# Changing a minibinder against ribosome maturation factor RimP

The target is ribosome maturation factor RimP from an Acholeplasmataceae bacterium.

Target sequence: MFKELELKIEELLKEMGLELYSFKIKNDYGISKIIEVLVDGENLNSNNLELIHTQIRDRFDDLVPEDYYLEVSTAGAERPIRNEEELKKQIGKHIYLVSPQFKGTGDLISFDGEEIVLEIREKNIKKQIKIKYRVATQMRTAVRM

Starting binder: ELERRFREKVEAVLRLARARGVDDPEELYVRPRGQPVIYFPRKGRPIAFVVRRDPERDEVTLSVIDLSPELRRRLEQ

Here is the predicted structure of the unmutated complex.
């Protein structure tokens, strides 16, 4: 039932240049049947979220049971990355990082549990830098500018 | 800083509401949660915008959810 809806939403989001961050049923507002669609991507705003909600209802309304509410939410544009598991989920995505050697944003290329590889841009040149996880003092998800 | 990001998101939703001709967007603030809710009346399926802040996670989120009379009552409590 919801598996087909989830797949369709994921395809829609990819067409819009966005990612499905999570799809789950939640209890909120005292209501137990809320389909929560968390969306991740650059430049998310109120217009984008409204458009996504409308597209899901227009195109996939028959996959949303009548007793369920559809919620489309940001996954958080700049969230703390608090542990190794959260950092591993950001491989391939843009992050902000602070360490003794580097403070700024970059694309997370890899993380093996000890070493972080970021692709950064300096003076119009892309390069990769290596940073030890244990010396990074702040990490957050970031929006690519 | 979290409060600044929160206010920025709320202001953005209020500007969108005014651009869409919503007459009284500020009636949408919800107690006791303290979360502003902006209702967008429209034909077919009305929606609500919810702006949330979570100090423990240092997060501000924006949500669009289906609006019904039942959900509206719960949001206004």
């Amino acid at each position: 039932m919801f598996k087909e809806l989830e797949l369709k939403i994921e395809e829609l989001l990819k067409e819009m240049g966005l990612e499905l961050y999570s799809f789950k049923i939640k209890n909120d507002y005292g209501i137990s049947k809320i389909i929560e669609v968390l969306v991740d991507g650059e430049n998310l705003n109120s217009n984008n979220l409204e458009l996504i909600h409308t597209q899901i209802r227009d195109r996939f309304d028959d996959l949303v049971p009548e007793d369920y509410y559809l919620e489309v939410s940001t996954a958080g544009a700049e969230r703390p990355i608090r542990n190794e598991e959260e950092l591993k989920k950001q491989i391939g995505k843009h992050i902000y990082l602070v360490s003794p050697q580097f403070k700024g944003t970059g694309d997370l290329i890899s993380f093996d549990g000890e070493e972080i590889v970021l692709e950064i841009r300096e003076k119009n040149i892309k390069k990769q830098i290596k940073i030890k996880y244990r010396v990074a003092t702040q990490m957050r998800t970031a929006v690519r500018m | 800083e979290l409060e600044r990001r929160f206010r920025e998101k709320v202001e953005a939703v209020l500007r969108l509401a005014r651009a869409r001709g919503v007459d009284d967007p500020e009636e949408l603030y919800v107690r006791p949660r303290g979360q502003p809710v902006i209702y967008f009346p429209r034909k077919g399926r009305p929606i609500a915008f919810v702006v949330r802040r979570d100090p423990e996670r240092d997060e501000v989120t924006l949500s669009v959810i289906d609006l019904s009379p039942e959900l509206r009552r719960r949001l206004e409590q």

All structures and outcomes here are computed predictions, not measurements.

## 1. L62F+R74A

The binder's Leu62 rests on the target's Ser46 and Leu49 and makes backbone hydrogen bonds with Thr74. Binder Arg74 lies across target Tyr29, Gly30 and Ile31. Upon L62F+R74A, the complex is predicted to form less readily than with the starting design.

Phe62 keeps leucine's contacts, but Ala74 loses its hold on the target loop. The shortened side chain is a plausible cause, though the two changes are not separated.

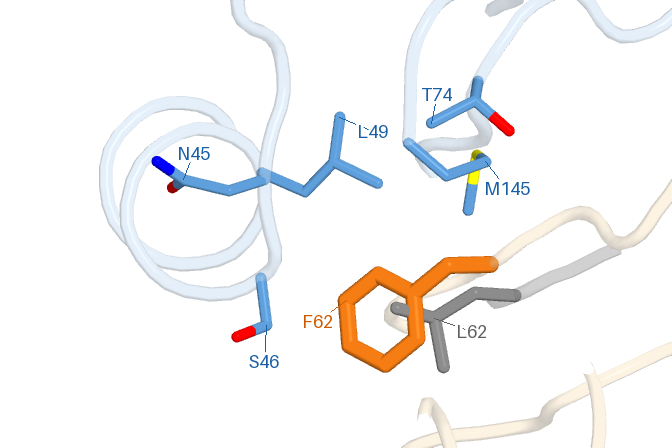
L62F beside target Ser46, Leu49 and Thr74, with the old side chain gray, the new one orange and target residues blue. The close-ups each come from a single predicted structure, whose polar contacts are dashed; the text counts only contacts that most of the models share.

## 2. R31E+L71M

Binder Arg31 has no stable target contact, while Leu71 sits against target Tyr29, Ile31 and Tyr69. Given R31E+L71M, improved binding is expected, and this mutant becomes the current lead.

Glu31 makes no stable contact either, and Met71 keeps the same partners. Flexible methionine may fit this hydrophobic patch better, but the contacts do not explain the gain.

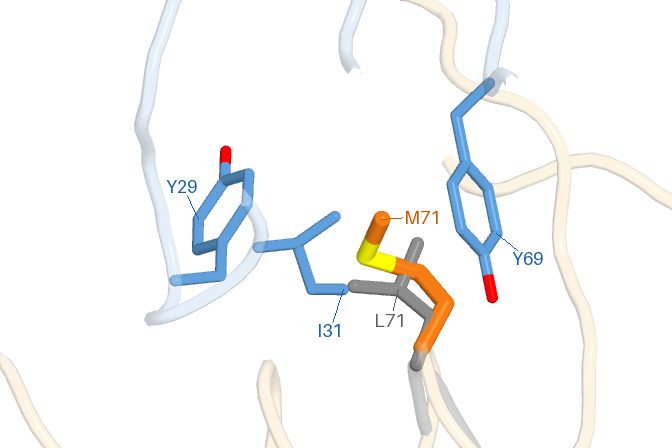
L71M with target Tyr29, Ile31 and Tyr69.

## 3. L16F+R45K

Binder Leu16 touches target Ser46 and Asn47. Binder Arg45 lies against the target's like-charged Arg57 and forms a salt bridge with Asp61. With L16F+R45K, predicted binding suffers greatly.

The binder shifts position. Phe16 keeps leucine's partners, but Lys45 only grazes target Thr54. Lysine preserves the charge without the salt bridge, suggesting that arginine's reach and shape matter, although the bulkier Phe16 may also contribute.

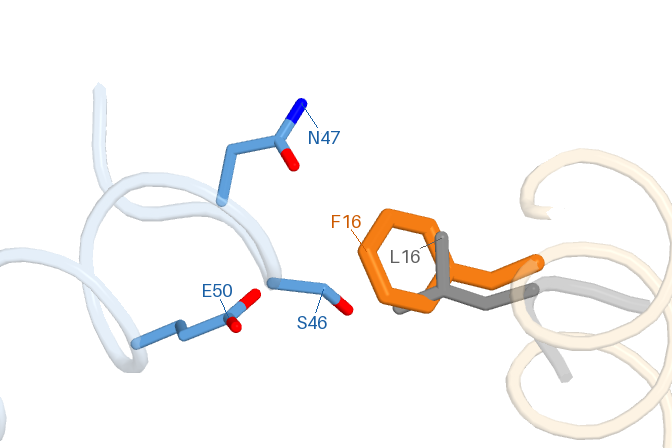
L16F near target Ser46, Asn47 and Glu50, with the old binder overlaid on the new pose.

## 4. V64H+M71L

Binder Val64 nestles against target Leu49 and His53 and pairs its backbone with Val72. Met71, which here reverts to leucine, touches target Tyr29, Ile31 and Tyr69. Against the target, V64H+M71L is predicted to perform far worse than the current lead.

His64 adds hydrogen bonds to His53, while Leu71 has no lasting contact. Since the starting design accommodates Leu71, the likelier problem is a large polar ring in a site suited to valine.

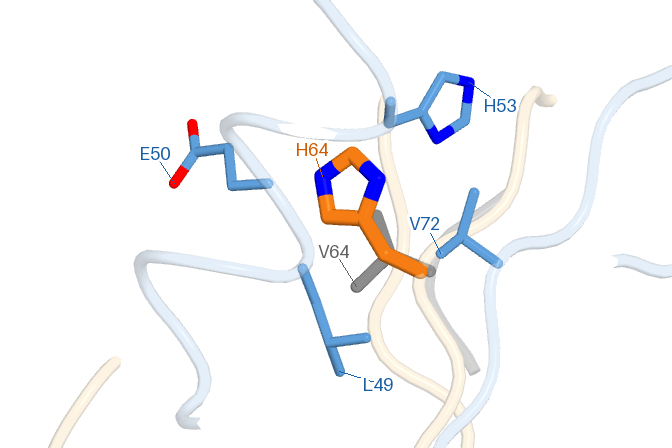
V64H among target Leu49, Glu50, His53 and Val72, with the old binder overlaid on the new pose.

## 5. E59R+I65S

Binder Glu59 touches target Gly76 and hydrogen-bonds to the Glu78 backbone. Binder Ile65 covers target Ile34 and Glu71. The E59R+I65S mutant is predicted to bind worse.

Arg59 bonds to the backbone of target Ala75 instead, and Ser65 retains only Glu71. Uncovering the hydrophobic Ile34 probably costs something, as may the altered loop contact.

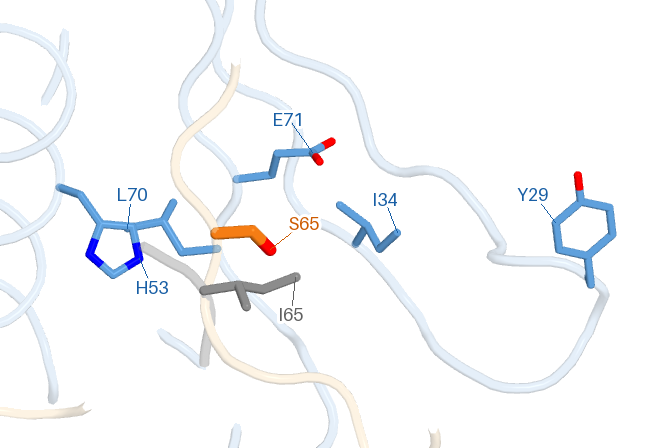
I65S with target Tyr29, Ile34 and Glu71.

## 6. F49Q+I65N

Binder Phe49 leans on target Ser46 and Glu50, and Ile65 on Ile34 and Glu71. Upon F49Q+I65N, the complex is predicted to form far less readily.

No reliable binding arrangement emerges, so new contacts cannot be assigned. Two hydrophobic strand residues become polar amides, which may weaken both the interface and the binder's own sheet.

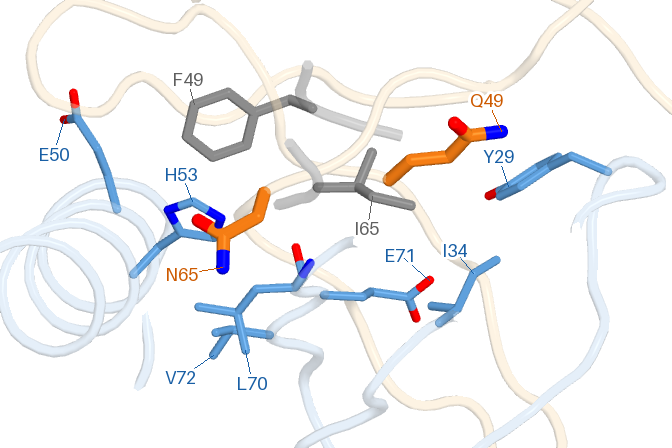
I65N and F49Q near target Ile34, Glu50 and Glu71, with the mutant overlaid on the earlier pose.

## 7. R20Q+R57Q

Binder Arg20 hydrogen-bonds to target Asn47 and forms a salt bridge with Glu50. The binder's Arg57 sits near the target's Arg140, a like charge. Given R20Q+R57Q, sharply diminished binding is expected.

The binder moves, and neither glutamine holds a target contact. Removing a possible repulsion at position 57 seems not to compensate for losing the Arg20 salt bridge.

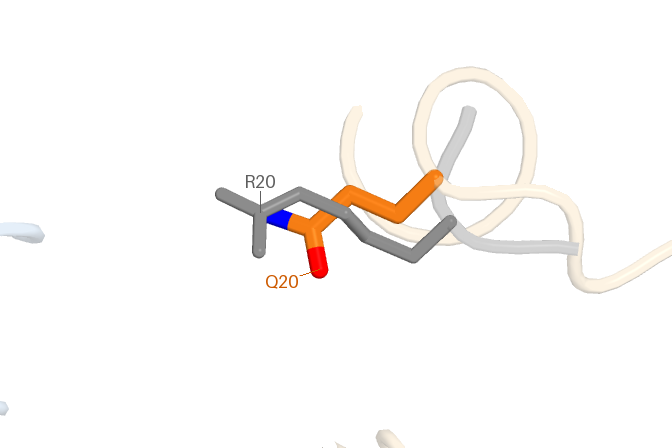
R20Q, with the old binder overlaid on the new pose and no target residue near enough to draw.

## 8. S63V+S68Q

Binder Ser63 touches target Glu71 and hydrogen-bonds to Ser73, while Ser68 hydrogen-bonds to target Tyr69. With S63V+S68Q, predicted binding suffers badly.

Both replacements still touch their partners, but both hydrogen bonds vanish and the pose changes. These sites may need small hydroxyl side chains, though their individual importance is unresolved.

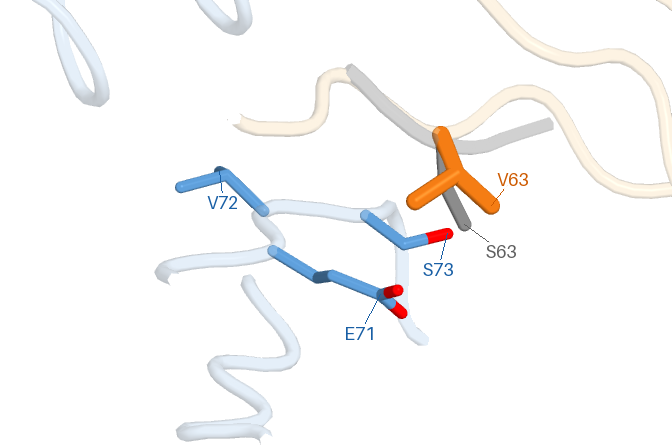
S63V along target Glu71, Val72 and Ser73, with the old binder overlaid on the new pose.

## 9. R42T+V64K

Binder Arg42 hydrogen-bonds to target His53 and Thr54, and Val64 sits against Leu49 and His53. The R42T+V64K mutant is predicted to perform far worse than the current lead.

Thr42 no longer engages the target. Lys64 keeps the backbone pairing and reaches target Glu50, but without a salt bridge. As with histidine, a larger polar residue probably suits this site poorly, and losing Arg42 may add to the cost.

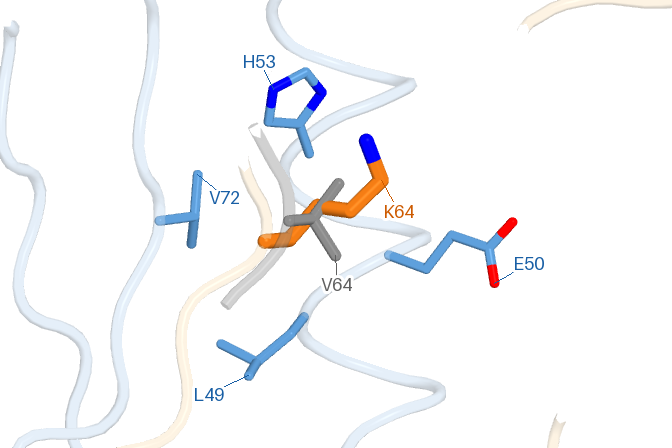
V64K among target Leu49, Glu50, His53 and Val72.

## 10. R20F+V64H

Binder Arg20 engages target Asn47 and Glu50, while Val64 contacts Leu49 and His53. The R20F+V64H mutant is predicted to bind far worse.

Its placement on the target is too uncertain to describe. Phenylalanine cannot replace arginine's salt bridge, and histidine again appears at position 64. Both changes fit the earlier losses at these positions.

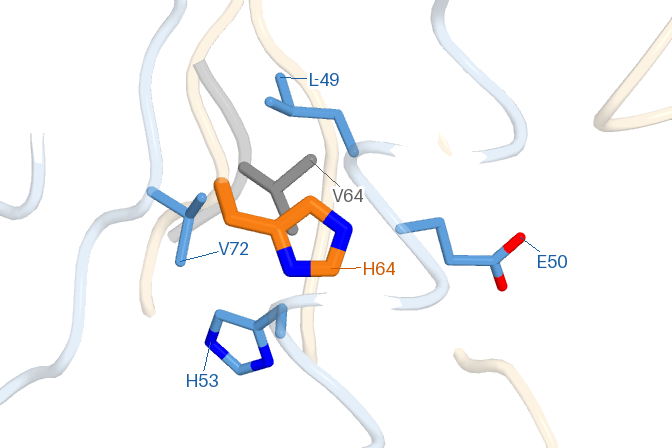
V64H near target Leu49, Glu50, His53 and Val72, with the mutant overlaid on the earlier pose.

## 11. A12E+V50I

Binder Ala12 only brushes target Ser46, and Val50 scarcely reaches Tyr29. Upon A12E+V50I, the complex is predicted to form more readily. This mutant becomes the current lead, retaining R31E+L71M.

Glu12 hydrogen-bonds to both the side chain and backbone of Ser46, which lies at the start of a target helix, where carboxylates are often favorable. Ile50, one carbon larger than valine, settles against Tyr29. Either new contact, or both, could account for the gain.

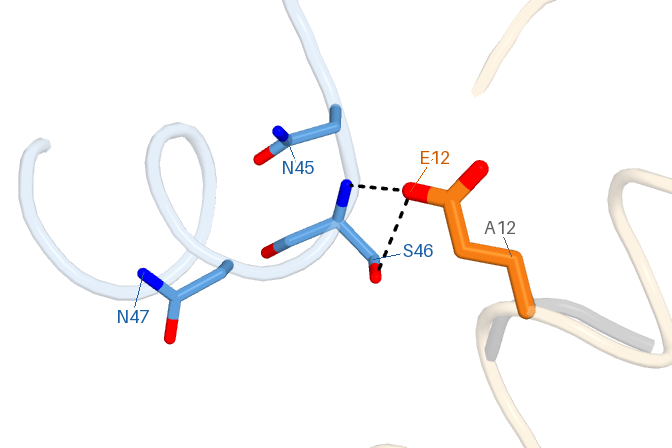
A12E beside target Asn45, Ser46 and Asn47.

## 12. D58N+S68T

Binder Asp58 lightly touches target Val143 and Met145, and Ser68 hydrogen-bonds to Tyr69. Given D58N+S68T, diminished binding is expected relative to the new lead.

Asn58 has no persistent contact. Thr68 touches target Tyr29, Ser32 and Tyr69 but loses the hydrogen bond. Threonine keeps a hydroxyl, so the size and orientation of serine may matter too.

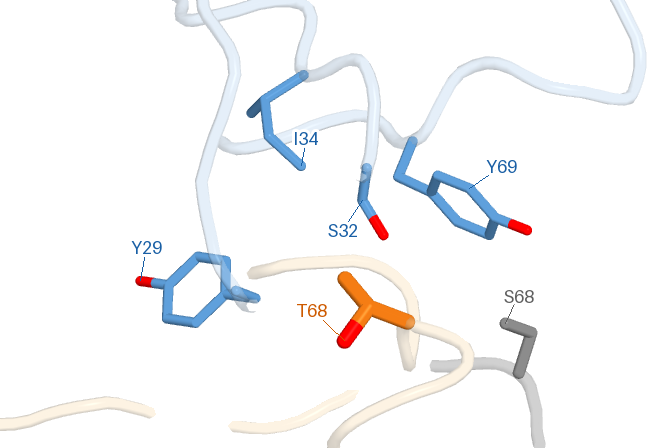
S68T with target Tyr29, Ser32 and Tyr69, with the old binder overlaid on the new pose.

## 13. R45A+E59V

Binder Arg45 forms its salt bridge with target Asp61. Glu59 hydrogen-bonds to the backbone of target Ala77 and Glu78, despite sharing the latter's charge. With R45A+E59V, predicted binding suffers.

Neither replacement stays in contact with the target. Two like-charge pairings disappear, but the lost salt bridge and hydrogen bonds apparently count for more.

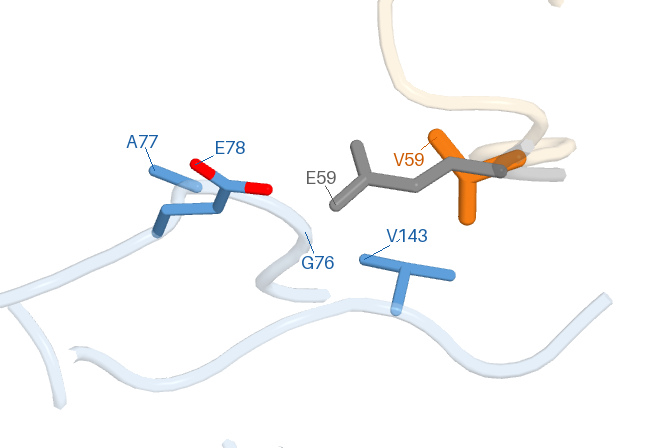
E59V near target Gly76, Ala77 and Glu78.

## 14. R42Q+R52E

In the current lead, binder Arg42 forms a salt bridge with target Glu50, and Arg52 lies near the target's positive Lys26. The R42Q+R52E mutant is predicted to perform worse than that lead.

Both new residues lack stable contacts, so Glu52 gains no salt bridge with Lys26. The target's acidic Asp28 and Glu71 are nearby and may disfavor it, while Gln42 gives up the attraction to Glu50.

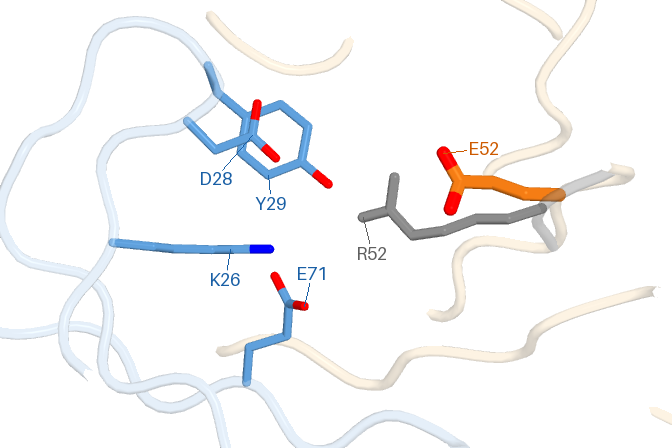
R52E with target Lys26, Asp28, Tyr29 and Glu71.

## 15. R33I+E70G

Binder Arg33 forms a salt bridge with target Asp28 and both touches and hydrogen-bonds to Tyr29. Binder Glu70 just grazes Tyr69. The R33I+E70G mutant is predicted to bind worse.

Ile33 keeps only the nonpolar contact with Tyr29, although binder Arg52 picks up Asp28. Gly70 makes no contact, and binder Ser68 and Met71 lose interactions with Tyr69. Glycine may loosen this binder helix, compounding the loss of Arg33.

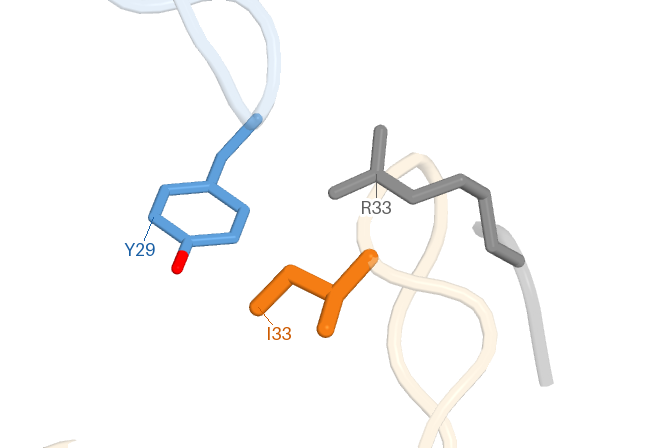
R33I beside target Tyr29, with the old binder overlaid on the new pose.

## 16. E59D+R74E

Binder Glu59 reaches the backbone of target Ala77 and Glu78, and Arg74 spans Tyr29, Gly30 and Ile31. Upon E59D+R74E, the complex is predicted to form less readily.

Asp59 keeps the charge but loses the hydrogen bonds, probably because it is too short. Glu74 retains Tyr29 and Ile31 but not Gly30, and its negative charge may suit this acidic loop poorly.

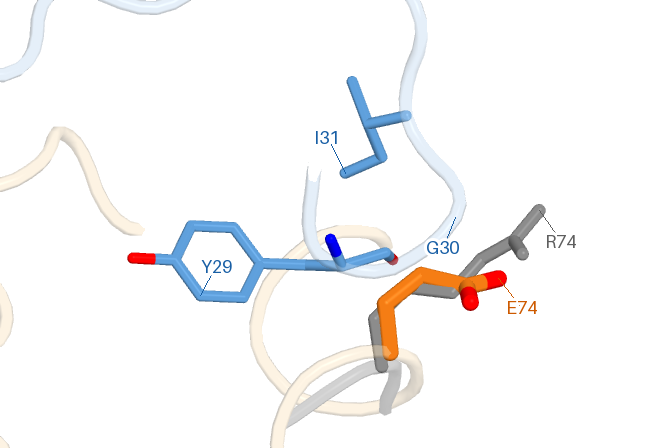
R74E against target Tyr29, Gly30 and Ile31.

## 17. L16S+R42F

Binder Leu16 covers target Ser46, Asn47 and Glu50, while Arg42 pairs with Glu50. Given L16S+R42F, diminished binding is expected.

Ser16 trades that packing for a hydrogen bond to Asn47, and Phe42 finds no steady partner. The new bond seems insufficient to offset the lost packing and salt bridge.

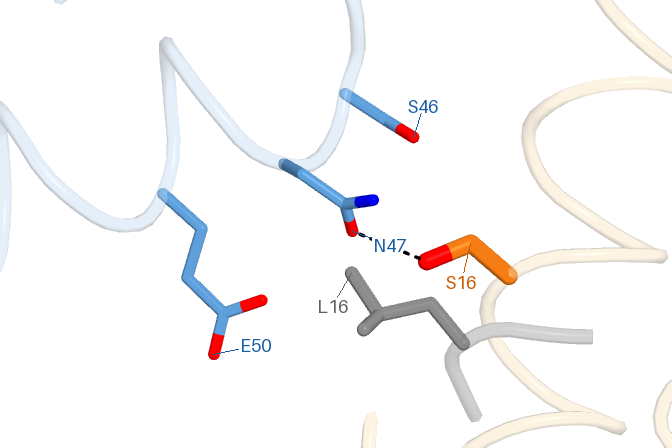
L16S beside target Ser46, Asn47 and Glu50.

## What the predictions favor

The best design is mutant 11, which carries A12E+R31E+V50I+L71M. It has a confidently modelled interface and is predicted to bind far better than the starting design.

Final binder: ELERRFREKVEEVLRLARARGVDDPEELYVEPRGQPVIYFPRKGRPIAFIVRRDPERDEVTLSVIDLSPEMRRRLEQ

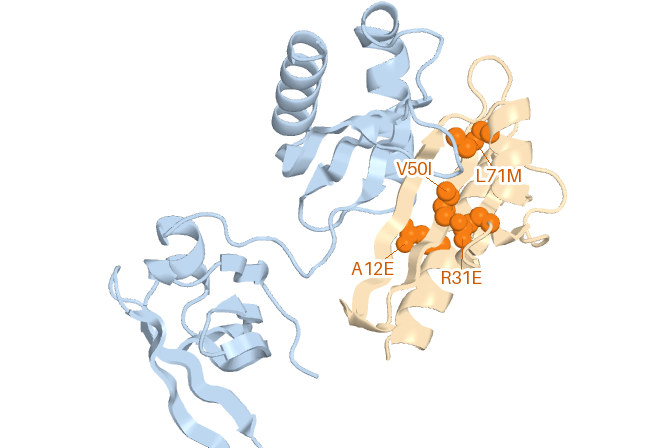
The final complex, with the target pale blue, the binder pale orange and side chains differing from the start as orange spheres.

Because changes come in pairs, preferences at single positions are inferences. The predictions favor a binder strand, residues 62 to 66, whose backbone pairs with target Thr74, Val72 and Leu70. Along it, they favor hydrophobic Leu62, Val64 and Ile65, with Ser63 bonding to target Ser73 and Asp66 to target His53 and Arg57.

On the target helix beginning at Ser46, they favor binder Glu12 for hydrogen bonds, Leu16 and Phe49 for packing, and arginines at 20, 42 and 45 to meet target Glu50 and Asp61. Around target Tyr29, Ile31 and Tyr69, they favor packing by binder Ile50, Met71 and Arg74, with polar contacts from Arg33, Ser68 and, in the final model, Glu31. At binder position 59, glutamate appears to have the length needed to reach the backbone of target Ala77 and Glu78.

The predictions disfavor large polar residues at binder position 64, polar replacements at 49 and 65, and enlarging the serines at 63 and 68. They also argue against removing a charged residue merely because a like charge is nearby, since it may be making valuable bonds elsewhere.